User: How does a binder cover a patch of exposed hydrophobic side chains while accommodating the charges around it? My target is an anti-sigma factor antagonist from Chloroflexota.

Target sequence: MEVEVVNFKRSSIVNVKGRIDSSTSPELLRKFNTLIDDGTYRIVFNMNEVTFISSAGLRVLITTQKKCKRHNRGELVLSSVPENILAALDLAGFLPLFKIYTTDIEAVGNF

Starting 73-residue minibinder: SKRERMQKQLMELIKRKGLGPLFGLFKKQNRDAEAQEEGDEELAEILMEEVLDAVAEHFDDLMDAIQEVLAQN

Backbone model:
């Protein structure tokens, strides 16, 4: 799993390539927590190159969304979500919990 | 549809398992409820926080329920 973070003044983009499972999700959670601890609550999660997400990865998304939304500070949004991952979110009932955009530009533009 | 049938199965399983706090998750997917909640953003944020808390608290049980529904289909 490869993680890249691109920081802007009031938001950040997190790009992930590969699998998000129980062995890799702790690193992803640490990246999100670092952003939040540094005062970034508007986060775009670009999933274009994510090939798989396990329940451990879904927990990271839920936990991070809770933290971003506390005190109405921001939110975690998703971009470029592959069809298989979109279907998993839909089955779990998680689609209403996240705004989903086709591109990072659209996501950042709608904060 | 297959998605609607599986979600109904999931809701019934959640009910049998005593995971009532998770029902708010499926309310947000209801298109008819969307029109009724228009115009009250503060209440919508409070309900979102409660749903996120319930999902986080019962996460493993929710994932187990989903796997059971997948095995039935």
């Amino acid at each position: 799993m490869e993680v890249e973070v691109v920081n802007f003044k009031r938001s950040s983009i997190v790009n992930v390539k590969g699998r998000i499972d129980s062995s890799t999700s702790p690193e992803l959670l640490r990246k999100f927590n670092t952003l939040i601890d540094d005062g970034t609550y508007r986060i775009v999660f670009n999933m274009n190159e994510v090939t798989f997400i396990s329940s451990a990865g879904l927990r990271v998304l839920i936990t991070t969304q809770k933290k971003c939304k506390r005190h109405n500070r921001g939110e975690l949004v998703l971009s470029s979500v592959p069809e298989n991952i979109l279907a998993a979110l839909d089955l779990a009932g998680f689609l209403p919990l996240f705004k989903i955009y086709t591109t990072d530009i659209e996501a950042v533009g709608n904060f | 549809s297959k998605r609607e049938r599986m979600q109904k199965q999931l809701m019934e399983l959640i009910k049998r398992k005593g995971l009532g706090p998770l029902f708010g998750l499926f309310k947000k997917q209801n298109r008819d409820a969307e029109a009724q909640e228009e115009g009250d953003e503060e209440l919508a944020e409070i309900l979102m926080e409660e749903v996120l808390d319930a999902v986080a608290e019962h996460f493993d049980d929710l994932m187990d329920a989903i796997q059971e529904v997948l095995a039935q289909n």

Expert: The target presents L58, I62, L91, F94 and L97, bordered by R59, K66, K69 and D90. The binder meets them mainly with its third helix. All structures and binding outcomes here are predicted rather than measured.

User: Would the binder mutations Q7H and I66V together be a gain or a loss?

Expert: A large predicted gain, so both carry forward. In helix 1, H7 trades glutamine's hydrogen bond to the target's D90 backbone for packing on L91. In helix 3, V66 still touches target L91 and A92. Binder L10 and V69 also reach target L91, and binder M63 reaches target L58. This suggests a closer fit, though neither mutation can be credited alone.

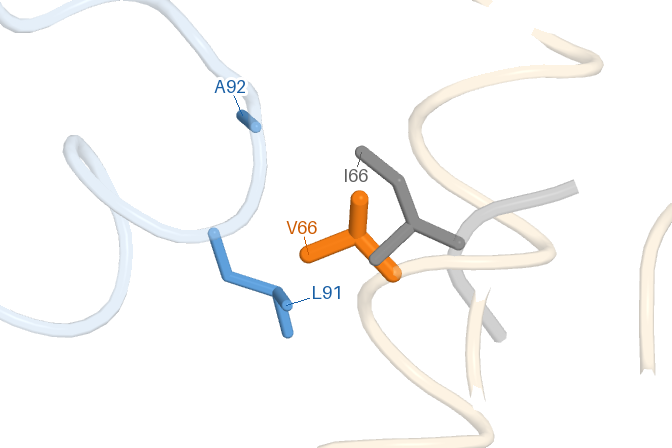
I66V beside target L91 and A92, with the old side chain gray, the new one orange and target residues blue. These views use one predicted model apiece and draw its polar contacts as dashes; some don't hold up in repeat predictions, and the text doesn't count them.

User: Should I worry about Q36W, or welcome it?

Expert: Worry: binding is predicted to worsen sharply. Q36, in helix 2, rests on target P96 and hydrogen-bonds to its backbone. Tryptophan makes no lasting contact, and binder H7 and L10 lose target L91. The ring may be too bulky here.

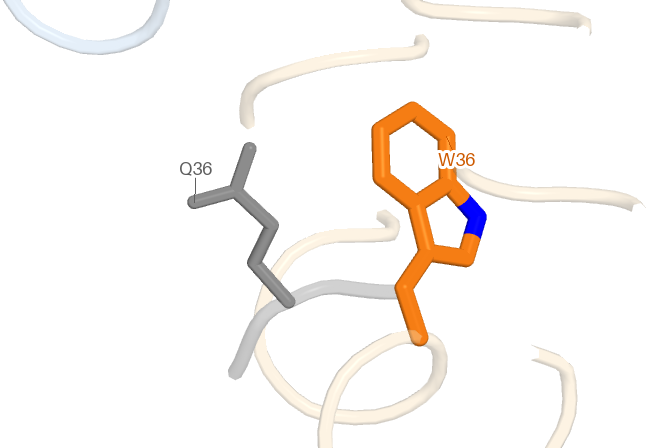
Q36W, with the old binder laid onto the new pose.

User: Suppose F59K and D60Y are present. Is the binder poorer or better?

Expert: Far poorer, by prediction. In helix 3, F59 lies against target S55, L58, R59 and F94, while D60 forms a salt bridge with that arginine. The variant cannot be placed reliably, so its contacts are unknown. Losing aromatic packing and putting lysine near arginine are plausible causes.

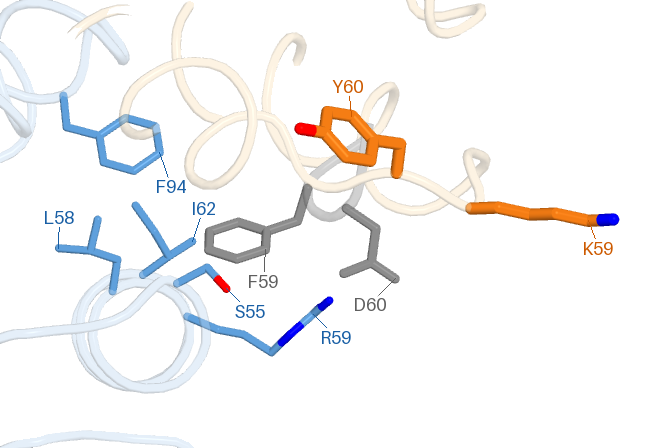
F59K and D60Y laid onto the earlier design's pose, near target S55, L58, R59 and F94.

User: How does the Q29R, D53W variant compare with the best design so far?

Expert: Its predicted affinity falls far short. Binder Q29 hydrogen-bonds to the target's A92 backbone and touches G93, and binder D53 pairs with target K66. Both polar interactions may be lost, but with no dependable model of the complex, the cause stays open.

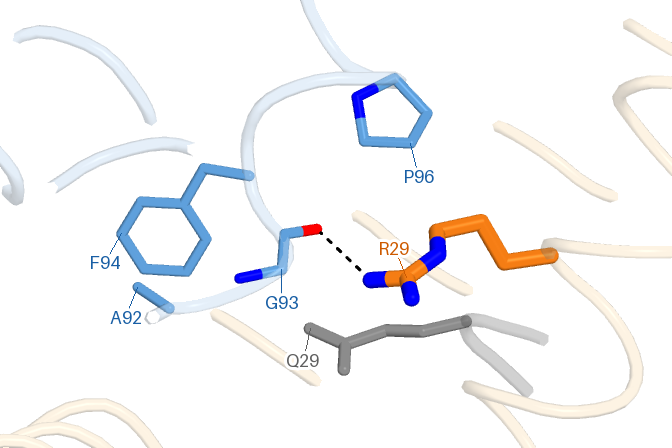
Q29R near target A92, G93, F94 and P96.

User: Where does F59Y stand?

Expert: Ahead in predicted binding, and it carries forward. Tyrosine keeps the ring's packing on target S55, L58, R59 and F94, and adds hydrogen bonds to the S55 and R59 backbone. Its hydroxyl apparently anchors the ring, outweighing binder M63's lost contact with target L58.

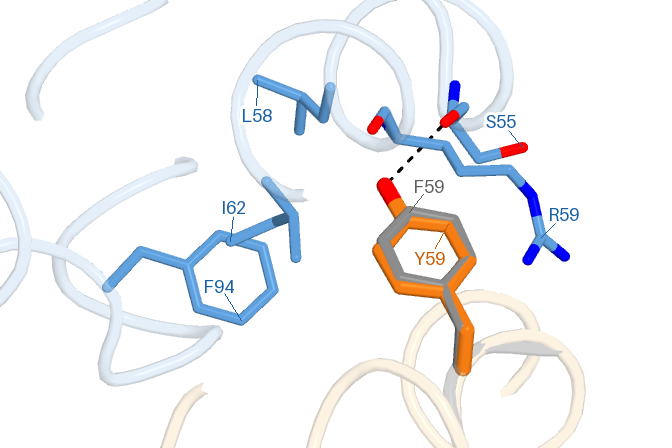
F59Y among target S55, L58, R59, I62 and F94.

User: Consider Y59Q with L70V. Do they raise, lower or preserve binding?

Expert: They lower predicted binding greatly. Q59 keeps the backbone hydrogen bond to target S55, but loses the one to R59 and the packing on F94. Near the end of helix 3, V70 holds target A88 but not L91. Both side chains shrink, probably leaving hydrophobic surface uncovered.

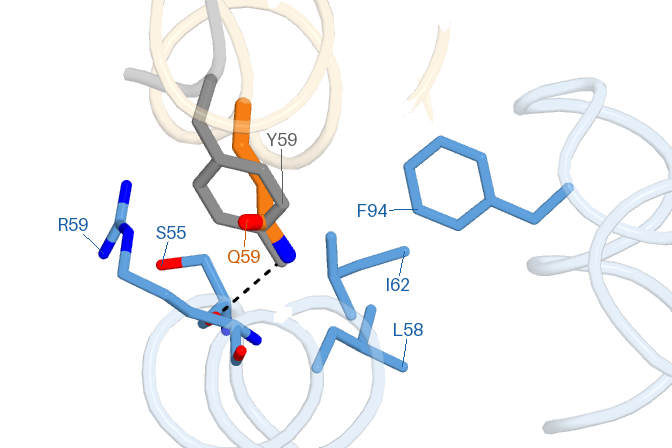
Y59Q among target S55, L58, R59, I62 and F94.

User: Is L10Y a gain or a loss?

Expert: A large computed loss. Tyrosine keeps leucine's contact with target L91, and adds packing and a backbone hydrogen bond at A92. However, binder Q29 loses its hydrogen bonds to target A92 and G93, so the larger ring may displace a better partner.

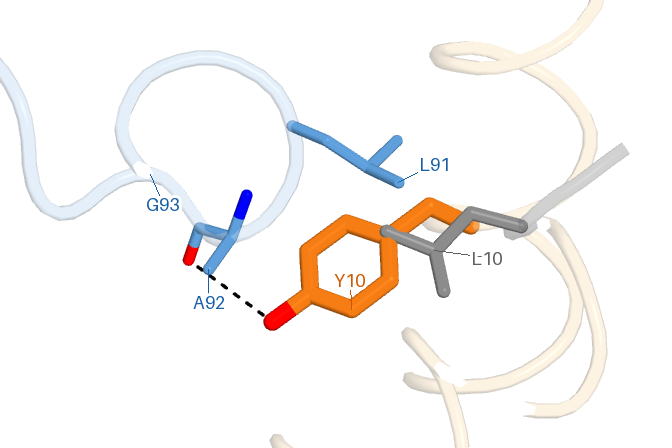
L10Y beside target L91, A92 and G93.

User: Is V55D a concern or not?

Expert: It is, as binding is expected to be far weaker. V55, in helix 3, sits against target I62 and F94. Aspartate finds no stable contact, the binder shifts, and its Q29 and Q36 lose their hydrogen bonds to the target backbone. Burying a charge there probably costs too much.

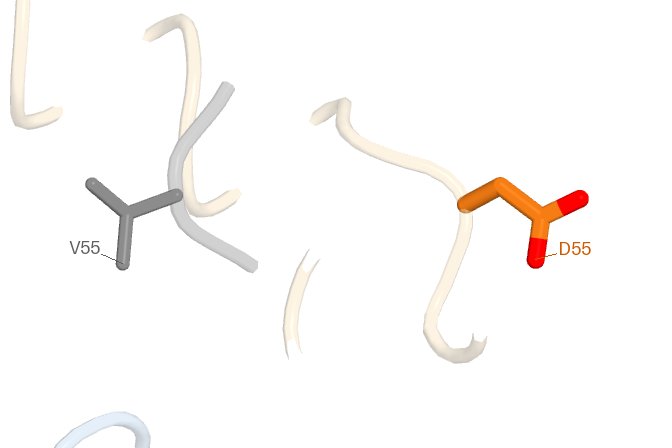
V55D, with the old binder superimposed on the new pose.

User: Suppose the binder carries D32L. Better or poorer?

Expert: Better in the predictions, so it is kept. D32, in helix 2, only grazes target P96 and L97. Leucine settles onto that proline, as does binder A33. A nonpolar side chain seems to suit the proline ring, and the gain comes despite a lost salt bridge between binder E45 and target K69.

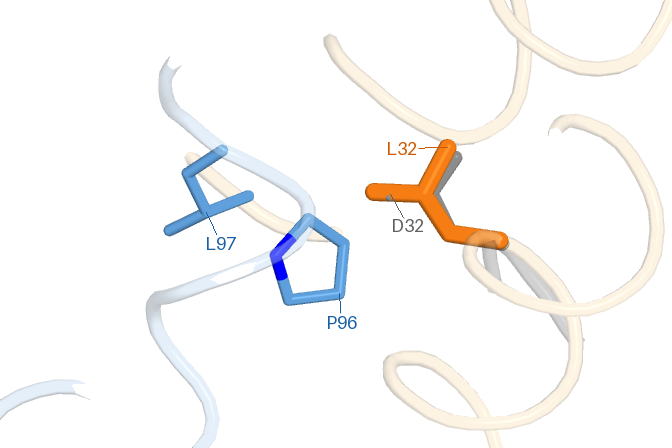
D32L beside target P96 and L97.

User: How does D60L compare with the best design so far?

Expert: It matches it closely in predicted affinity, and D60 stays. The salt bridge to target R59 gives way to a glancing contact. That bridge evidently adds little, perhaps because water competes for both charges.

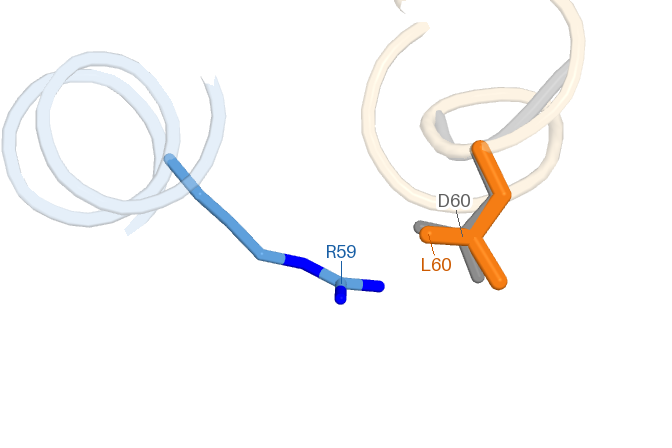
D60L beside target R59.

User: Where do Q29M and V55W together place the binder?

Expert: Far behind in modelled binding. M29 touches target G93 but lacks glutamine's hydrogen bonds to A92 and G93. W55 still meets target I62 and F94, yet binder Y59 loses target L58, and binder L62 loses target F94. Crowding, the missing amide or both could be responsible.

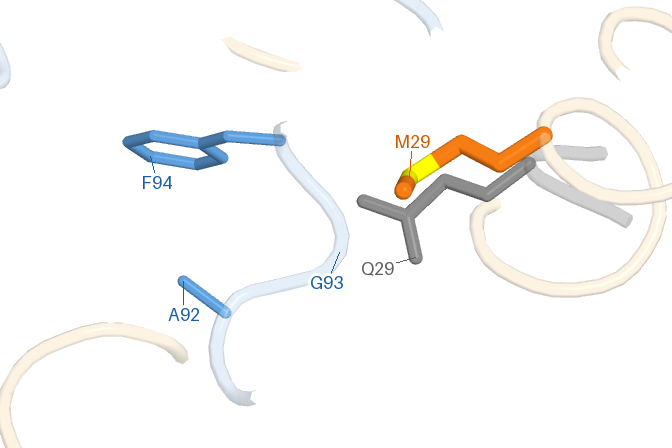
Q29M near target A92, G93 and F94.

User: Take D60E with L70S. Does binding rise, fall or hold?

Expert: It is predicted to fall steeply. D60's bridge to target R59 and L70's packing on target A88 and L91 both vanish, and the binder sits differently. Since position 60 tolerates leucine, the small, polar serine is the likelier cause, though it is not tested alone.

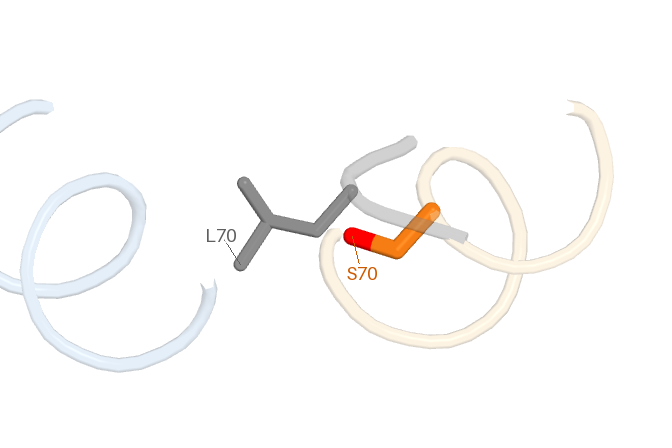
L70S, with the old binder laid onto the new pose.

User: Would Q36E plus M48F be a gain or a loss?

Expert: A predicted loss. E36 still touches target P96 but loses the backbone hydrogen bond, which a carboxylate cannot donate. In helix 3, F48 keeps methionine's contacts with target K69 and L97 and adds Q65. The missing bond may explain the result, but the ring could contribute.

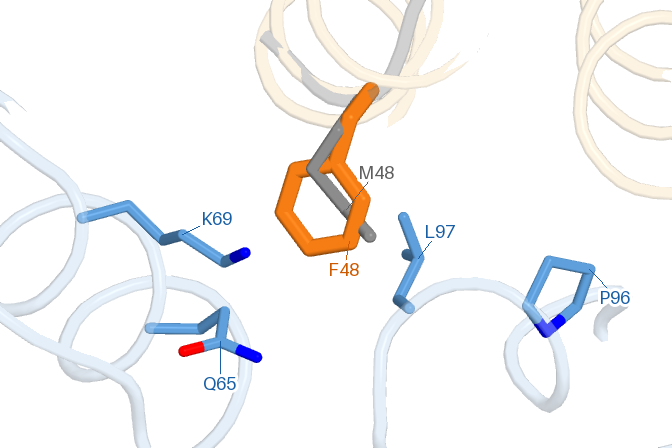
M48F near target Q65, K69, P96 and L97.

User: Is there any reason for concern with V51R?

Expert: Yes, computed binding is much worse. Like valine, arginine reaches from helix 3 to target L97, and it adds a hydrogen bond to the G93 backbone. Meanwhile binder Q29 loses its bond to target A92, and binder A33 leaves target P96. The long, charged chain may disturb helix 2's fit.

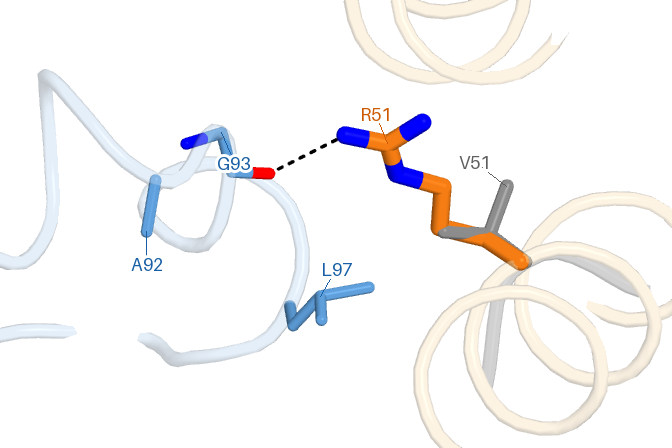
V51R near target A92, G93 and L97.

User: With Q36H, does the binder become poorer?

Expert: No, it is predicted to be about as good, and Q36 stays. Histidine retains both the packing on target P96 and the backbone hydrogen bond, consistent with this position favoring a modestly sized donor.

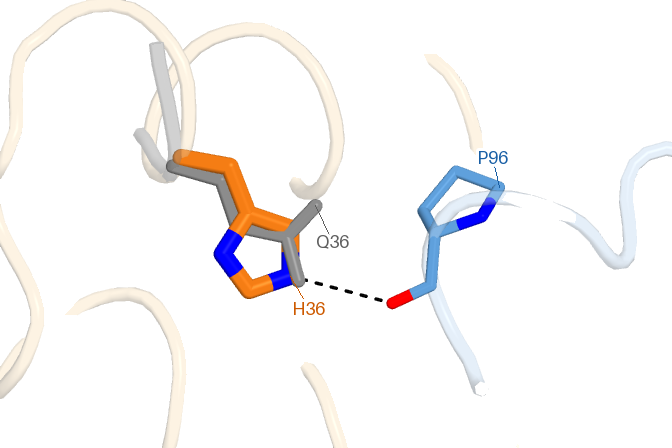
Q36H beside target P96.

User: How does H7G compare with the best design so far?

Expert: About level in expected affinity, so H7 stays. Histidine lies against target D90 and L91, whereas glycine hardly reaches L91. Binder R3 may compensate, gaining a hydrogen bond to the target's D90 backbone and contact with L91.

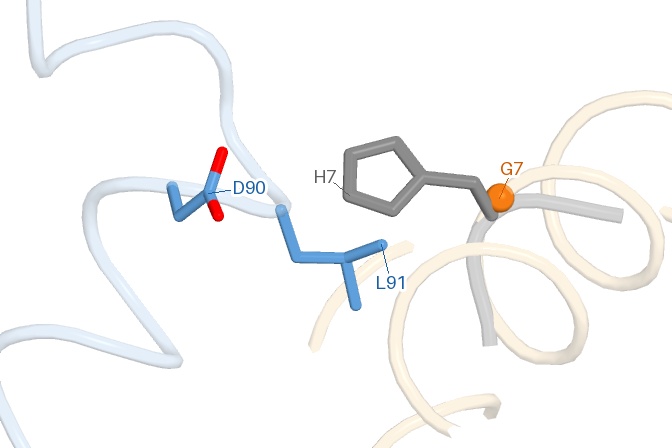
H7G beside target D90 and L91.

User: Which design is best overall, and what does this target want?

Expert: The best carries Q7H, D32L, F59Y and I66V, and is predicted to bind far better than the start.

Its sequence: SKRERMHKQLMELIKRKGLGPLFGLFKKQNRLAEAQEEGDEELAEILMEEVLDAVAEHYDDLMDAVQEVLAQN

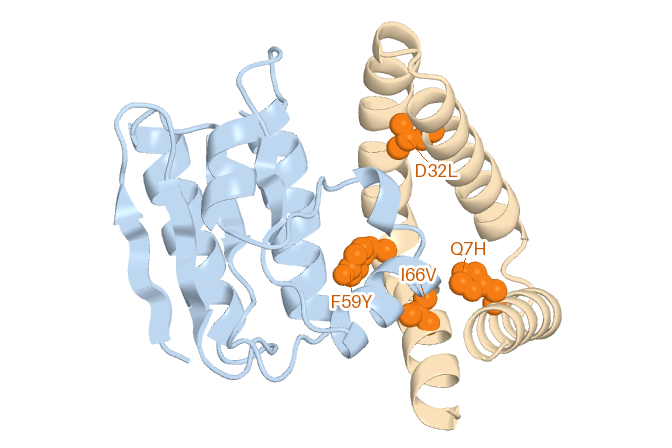
The final complex, with the target pale blue, the binder pale orange and side chains that differ from the start as orange spheres.

The predictions favor a hydrophobic face on binder helix 3. Compact V51 and V55, alongside L52, cover target I62, F94 and L97, while binder V66, V69 and L70 gather around target L91, joined by L10 from helix 1. Binder position 59 does best with tyrosine, which combines ring packing with hydrogen bonding.

On helix 2, they favor leucine at 32 against target P96, and hydrogen-bond donors for the target backbone: glutamine at 29, and glutamine or histidine at 36. Binder positions 7 and 60 appear more forgiving.

They disfavor aspartate at 55, arginine at 51 and bulky rings at 10 or 36. Paired mutations also caution against removing the ring at 59 or shortening 70. An added hydrogen bond is not expected to help when it disrupts those already holding the interface.